Student: The target is a Clostridia protein containing a ribosomal protein eL8/eL30/eS12/Gadd45 domain. Its site is mostly helical, with some loop residues, and we start from a 93-residue minibinder.

Target: MRLTFLTLMGFAKKANKIVYGMSNCQNAVRKDKAKLVIITADAGKNRKKIIRECQSLNIPFLEYGNKDLFLRSIGNPACYWAVLSQGIAVELMREFEKEKVRDKPKWGD

Starting binder: DPLIELVGRHVLELEGEGITKDDIADRVRGVFLRALRYVSDNFDEDDLIRLIMTFDIKVNGKPVADRTIVLDVNDESLHDNFLDQLRDLLASI

The two are predicted to dock like this:
């Protein structure tokens, strides 16, 4: 088994350090529990609201994958995810940058 | 195939008011994930790797744990095994 963005997300789920869905993610951001917010490419216009909240609170966010990818890999078809562990969030951001630099992204693949 | 043992001692010093077990857990998780990254970067998937991680943990200068977590990286239950051992470590504090 090798370290990837999706294996780290799976670890976050097993560790109970992840929430999903717009309401849950906004609550985690507003309570300063979110350490990283992940938004899928197919998220709707409400993404602007959570991004502004993250920016105002200096919470990092990134755009990764789509709803179908998370359904198949993690078991939940959500467009908004919040990671509640700093240790996991750091490694997710590192893996995100590694995958982005090595490969040109194909959204929806 | 030969078993490769990666042995490390990790001194974790946490300072401040209101240090919780969750703070300690986050530090230990960070070490585990960095160790996995090291394995991923430096060994082949076919290599049989055992992580032997000793955690010497101090909170505000006082020792609170000195525990070893042993994991086989090739085990399908790697993450569950780590979380179980982390839970045991935290229970000992």
């Amino acid at each position: 088994m090798r370290l990837t963005f999706l294996t780290l997300m799976g670890f976050a789920k097993k560790a109970n350090k992840i929430v999903y869905g717009m309401s849950n993610c906004q609550n985690a951001v507003r309570k300063d529990k979110a350490k990283l917010v992940i938004i899928t490419a197919d998220a709707g216009k409400n993404r602007k609201k959570i991004i502004r909240e993250c920016q105002s609170l200096n919470i990092p966010f990134l755009e990764y994958g789509n709803k179908d990818l998370f359904l198949r890999s993690i078991g939940n078809p959500a467009c908004y995810w919040a990671v509640l562990s700093q240790g996991i969030a750091v490694e997710l951001m590192r893996e995100f940058e590694k995958e982005k630099v090595r490969d040109k992204p194909k959204w929806g693949d | 195939d030969p078993l490769i043992e990666l042995v490390g001692r990790h001194v974790l010093e946490l300072e401040g008011e209101g240090i919780t077990k969750d703070d300690i857990a986050d530090r230990v998780r960070g070490v585990f994930l960095r160790a996995l990254r090291y394995v991923s970067d430096n060994f082949d998937e076919d290599d049989l790797i055992r992580l032997i991680m000793t955690f010497d943990i101090k909170v505000n200068g006082k020792p609170v744990a000195d525990r070893t977590i042993v994991l086989d990286v090739n085990d399908e239950s790697l993450h569950d095994n780590f979380l179980d051992q982390l839970r045991d470590l935290l229970a000992s504090i």

Tutor: Every structure and every effect on binding here comes from computation, not experiment. Each design edits the best binder so far, which we call the baseline.

Student: If we make p.Asp47Glu, do we lose affinity?

Tutor: No, we are predicted to gain it, and this becomes the baseline. The binder's loop residue lengthens and keeps its charge, but neither version holds a lasting contact with the target, so contacts don't explain the gain.

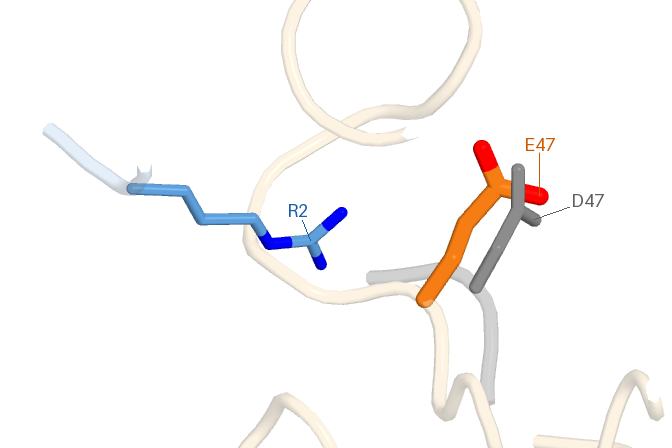
Edit p.Asp47Glu near target Arg2, with the old side chain gray, the new one orange and target residues blue. Dashes in these pictures mark polar contacts in a single prediction; a bond that most other predictions lack is treated as absent in the text.

Student: Does the p.Arg34Asn design show enhanced affinity over the baseline?

Tutor: No, predicted affinity is greatly diminished, so Arg34 stays. Both side chains, on the binder's first helix, only graze target Glu91. Binder Glu45 shifts from target Met1 to Arg2, which hardly accounts for such a loss.

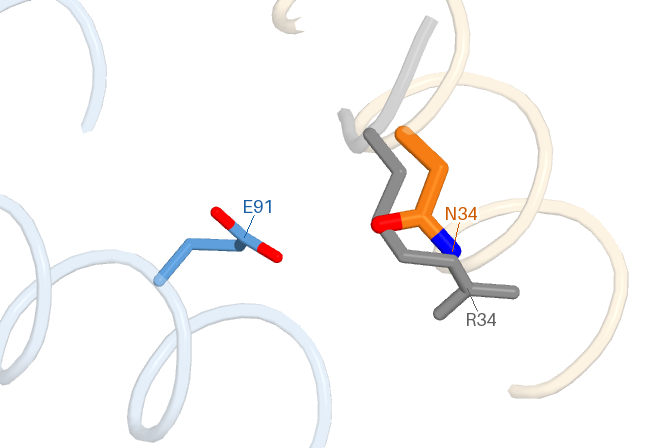
Edit p.Arg34Asn beside target Glu91.

Student: In which direction does p.Leu33Phe shift affinity?

Tutor: Downward; it is expected to drop sharply, so we keep leucine. From the first helix, Leu33 nestles against target Leu8, Phe11, Ile88 and Glu91. With phenylalanine, the binder has no reliable placement. The ring is probably too bulky for this largely hydrophobic patch.

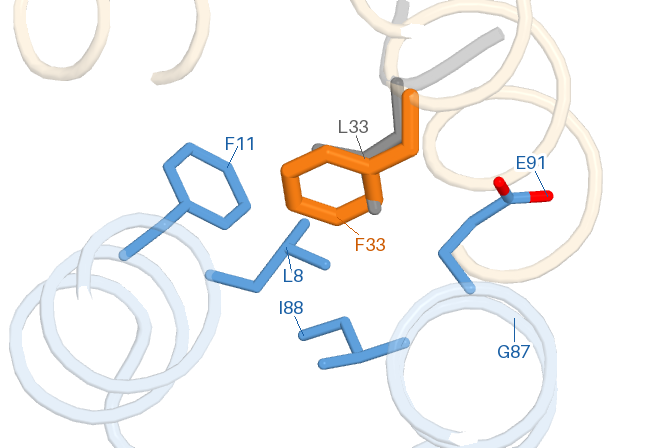
Edit p.Leu33Phe among target Leu8, Phe11, Ile88 and Glu91.

Student: Would p.Leu83Pro hurt the binder's grip?

Tutor: Yes, modelled binding weakens greatly, and the baseline stands. Leu83, on the binder's second helix, lies against target Phe11, Lys14 and Ala15, whereas proline just brushes Lys14. Among other shifts, binder His79 loses target Phe11. Proline likely both removes hydrophobic cover and distorts the helix.

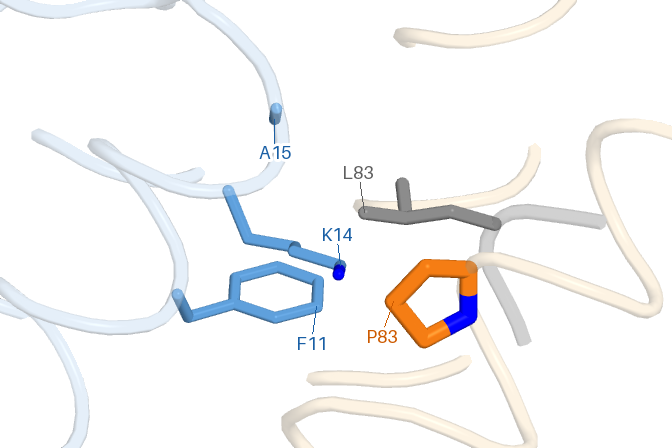
Edit p.Leu83Pro with target Phe11, Lys14 and Ala15.

Student: Could p.Arg29Gln/p.Asp44Gln/p.Leu83Asp cost the binder some grip?

Tutor: Yes, the predicted grip loosens severely, with no dependable bound arrangement, so we drop all three. In the baseline, first-helix Arg29 touches target Phe11 and Lys17, while loop residue Asp44 has no regular partner. Replacing Leu83 with a charge beside target Phe11 is plausibly costly, but the edits aren't separated.

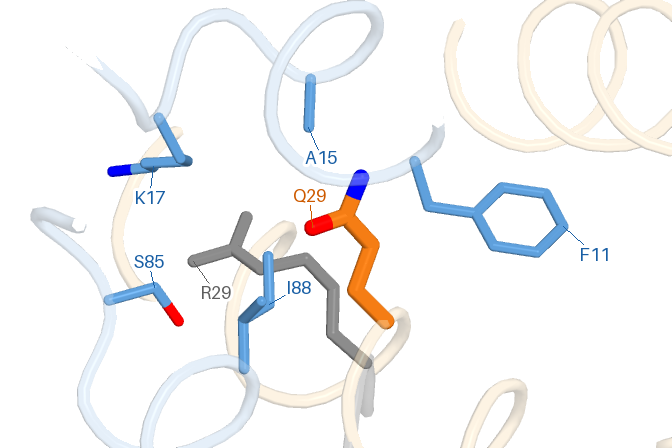
Edit p.Arg29Gln with target Phe11, Lys17, Ser85 and Ile88.

Student: Does p.Asp26Pro bind more tightly or more loosely than the baseline?

Tutor: Far more loosely in the prediction, so Asp26 remains. It hydrogen-bonds from the first helix to target Ser85 and the backbone of Gly87. The proline design finds no clear docking position, presumably because proline cannot make those bonds and strains the helix.

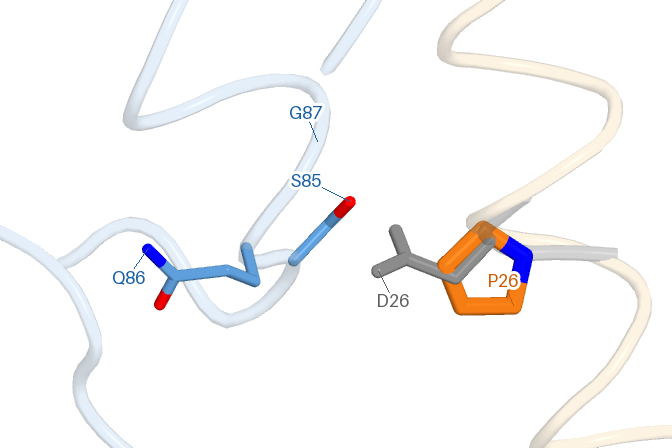
Edit p.Asp26Pro, overlaid on the earlier design's pose, with target Ser85, Gln86 and Gly87.

Student: If we make p.Leu33Val/p.Arg37Asp/p.Ile49Met, do we lose affinity?

Tutor: Yes, computed affinity falls steeply and the binder's placement becomes uncertain, so none is kept. First-helix Arg37 forms a salt bridge with target Glu91, which aspartate would probably repel. Valine also shrinks a hydrophobic contact residue, and Ile49, on a strand without steady target contact, might matter for folding. Any could contribute.

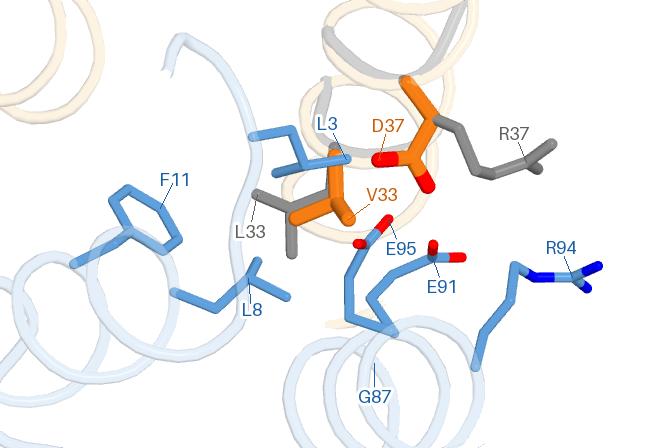
Edits p.Leu33Val/p.Arg37Asp, overlaid on the earlier design's pose, with target Leu3, Leu8, Phe11, Glu91 and Arg94.

Student: Does p.Asp44Glu enhance affinity over the baseline?

Tutor: No, modelled affinity is much diminished, and we retain Asp44. Neither loop residue keeps in touch with the target. Elsewhere, binder Arg29 gains target Ile88 and binder Leu36 gains target Leu3, while binder Glu45 loses target Met1. These shifts offer no clear explanation.

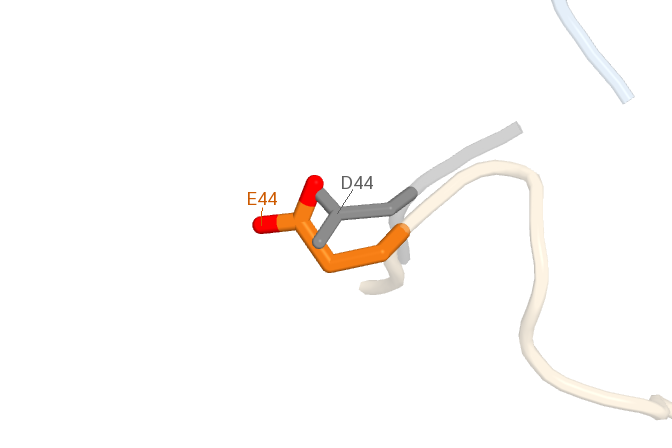
Edit p.Asp44Glu, with no target residue close enough to draw.

Student: Which way does p.Asp44Ile move affinity?

Tutor: Downward, by a large predicted margin, leaving the baseline unchanged. No trustworthy pose emerges. Since both an acidic and a hydrophobic replacement fare badly, aspartate may support the shape of the binder's own loop.

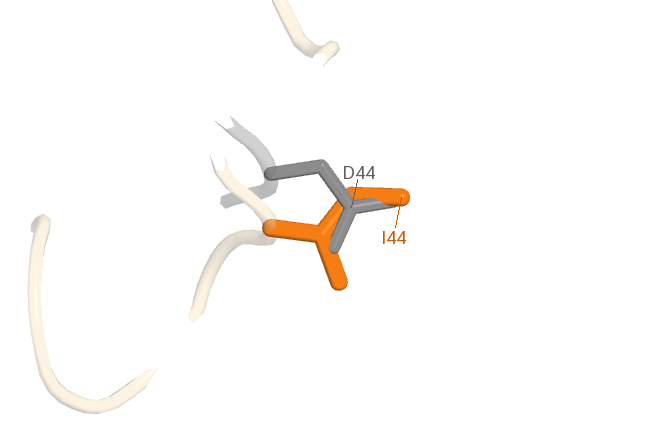
Edit p.Asp44Ile, with no target residue within drawing range.

Student: Would p.Leu36Val/p.Ile49Thr/p.Asp80Pro hurt the binder's grip?

Tutor: Yes, it is expected to weaken binding greatly, so we discard it. In the baseline, first-helix Leu36 skims target Leu3, and second-helix Asp80 forms a salt bridge with target Lys14. The edited binder has no well-defined position on the target. Trading that bridge for a helical proline is one suspect, though valine or the strand edit could also matter.

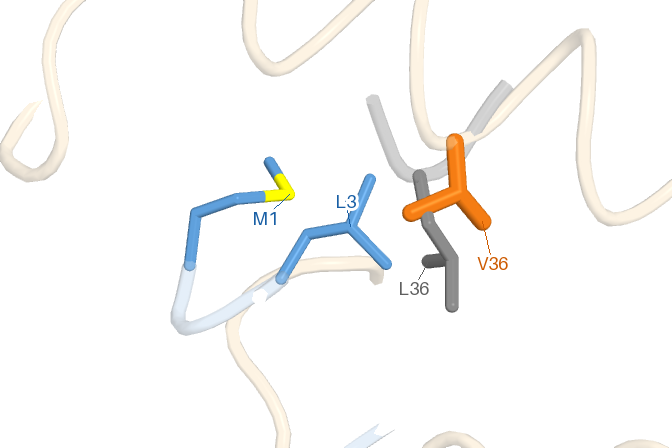
Edit p.Leu36Val near target Met1 and Leu3.

Student: Could p.His79Phe cost the binder some grip?

Tutor: No, the predicted grip tightens greatly, and this is our new baseline. On the second helix, histidine touches target Phe11; phenylalanine keeps that contact and adds target Thr7, although binder Glu45 loses target Met1. A larger, nonpolar ring probably suits the surface around Phe11 better, with no polar nitrogens to strip of water.

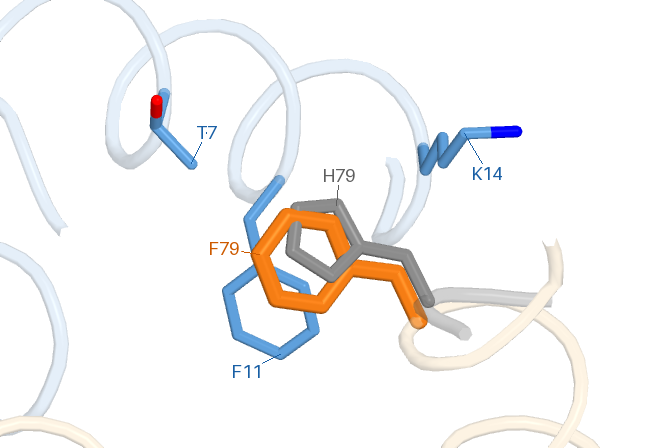
Edit p.His79Phe with target Thr7, Phe11 and Lys14.

Student: Does p.Gly30Pro bind more tightly or more loosely than that baseline?

Tutor: Much more loosely, as modelled, so glycine stays. Either residue makes only glancing contact with target Gly87, but binder Asp26, one turn away, loses its hydrogen bonds to target Ser85 and the Gln86 backbone. Proline likely disturbs this stretch of the first helix.

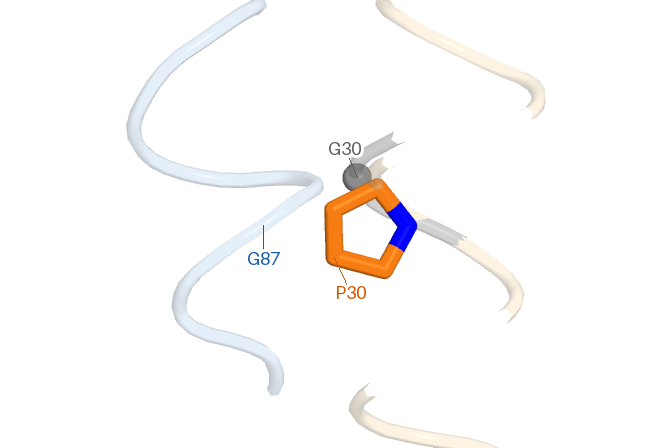
Edit p.Gly30Pro beside target Gly87.

Student: If we make p.Leu33Val/p.Arg34His/p.Phe79Asp, do we lose affinity?

Tutor: Yes, predicted affinity falls, and the baseline holds. Val33 keeps leucine's partners, and His34 gains hydrogen bonds to target Glu91 and Arg94. However, Asp79 loses target Thr7 and puts a charge against Phe11, while binder Asp26 loses its bond to target Gly87. Those costs may outweigh the new bonds, but no single edit can be blamed.

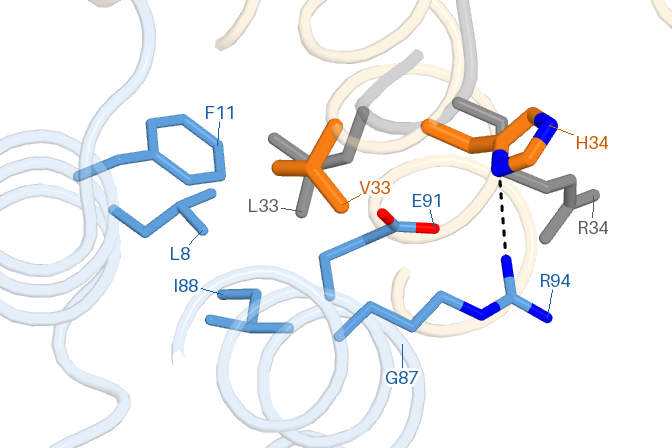
Edits p.Leu33Val/p.Arg34His with target Leu8, Phe11, Ile88, Glu91 and Arg94.

Student: Does the p.Leu36Phe/p.Glu45Asn/p.Phe82Ile design show enhanced affinity?

Tutor: No, computed affinity is strongly diminished, so it isn't carried forward. Phe36 now rests on target Met1 and Leu3, loop residue Asn45 only grazes target Arg2, and second-helix Ile82 still meets target Phe11. Yet binder Phe32 loses Phe11, and binder Val73 loses Met1. Together, the size changes may unsettle neighbouring packing.

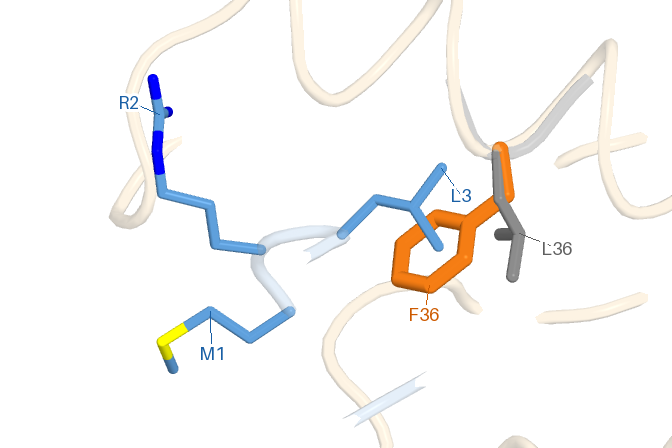
Edit p.Leu36Phe with target Met1, Arg2 and Leu3.

Student: In which direction does p.Asp1Ser/p.Arg29Ile/p.Ser77Asn shift affinity?

Tutor: Upward; it is predicted to rise, and all three edits enter the baseline. Arg29 hydrogen-bonds to target Ser85 but sits near the similarly positive Lys17. Isoleucine gives up both, keeps target Phe11 and adds Ile88. Elsewhere, binder Asp26 settles against Ser85, and binder Ser40 loses a hydrogen bond to the target's Leu3 backbone. Less repulsion and better hydrophobic packing could explain the gain, though the two loop edits, without steady target contacts, may contribute.

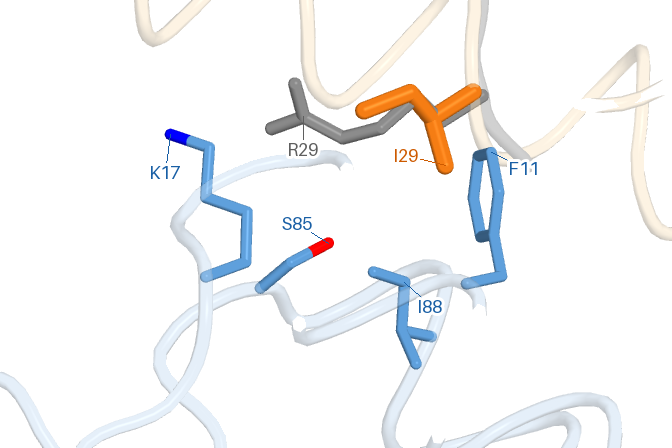
Edit p.Arg29Ile with target Phe11, Lys17, Ser85 and Ile88.

Student: Would p.Leu83Tyr hurt the binder's grip?

Tutor: Yes, modelled binding weakens sharply, so leucine stays. Tyrosine retains target Ala15 but loses Phe11 and Lys14. Taken with the proline design, this suggests that the spot suits leucine's size and shape.

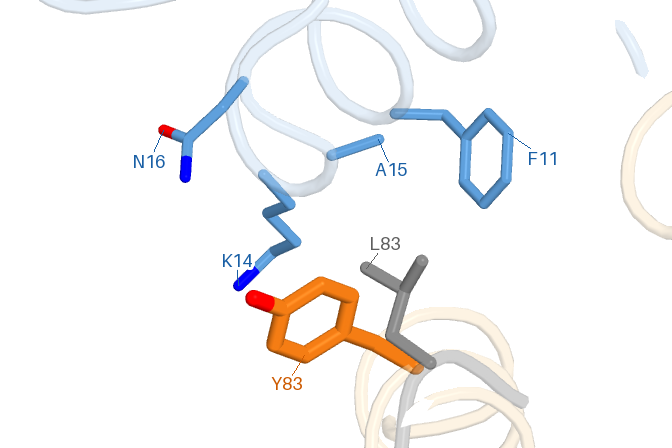
Edit p.Leu83Tyr with target Phe11, Lys14, Ala15 and Asn16.

Student: Which design comes out best overall?

Tutor: The one carrying p.Asp1Ser/p.Arg29Ile/p.Asp47Glu/p.Ser77Asn/p.His79Phe. It is predicted to bind far better than the start, with a confidently modelled interface.

Its sequence: SPLIELVGRHVLELEGEGITKDDIADRVIGVFLRALRYVSDNFDEDELIRLIMTFDIKVNGKPVADRTIVLDVNDENLFDNFLDQLRDLLASI

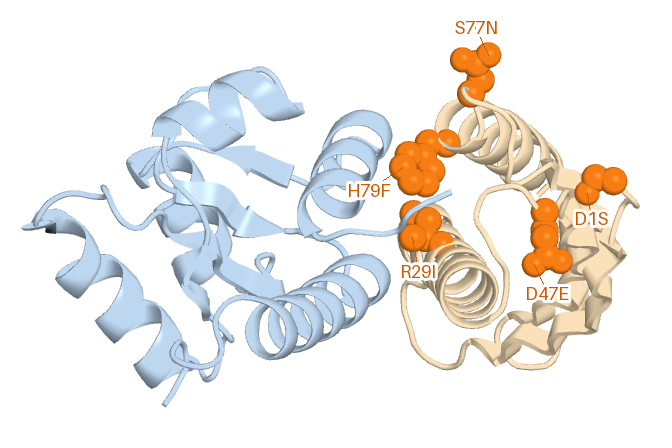
The whole final complex, with the target pale blue, the binder pale orange and side chains that differ from the start as orange spheres.

Student: So what does this target want from a binder?

Tutor: The predictions favor a hydrophobic cluster around target Phe11, built from binder Ile29, Phe32, Leu33, Phe79, Phe82 and Leu83. Phenylalanine at 79 is the clearest gain, and leucine is preferred at 33 and 83. Isoleucine at 29 is supported only as part of a combined edit.

Around that cluster, they favor matched polar partners. Binder Asp26 hydrogen-bonds to target Ser85 and the backbone of Gln86 and Gly87. Binder Asp22, Asp41, Glu45 and Asp80 pair with target Lys17, Lys98, Arg2 and Lys14, respectively, and binder Arg37 pairs with target Glu91. The binder's Arg34, Asp44 and Glu47 are also preferred, for reasons the contacts don't reveal.

The predictions argue against prolines in the binding helices, aromatic rings at binder positions 33 and 83 and, more tentatively, acidic side chains against target Phe11.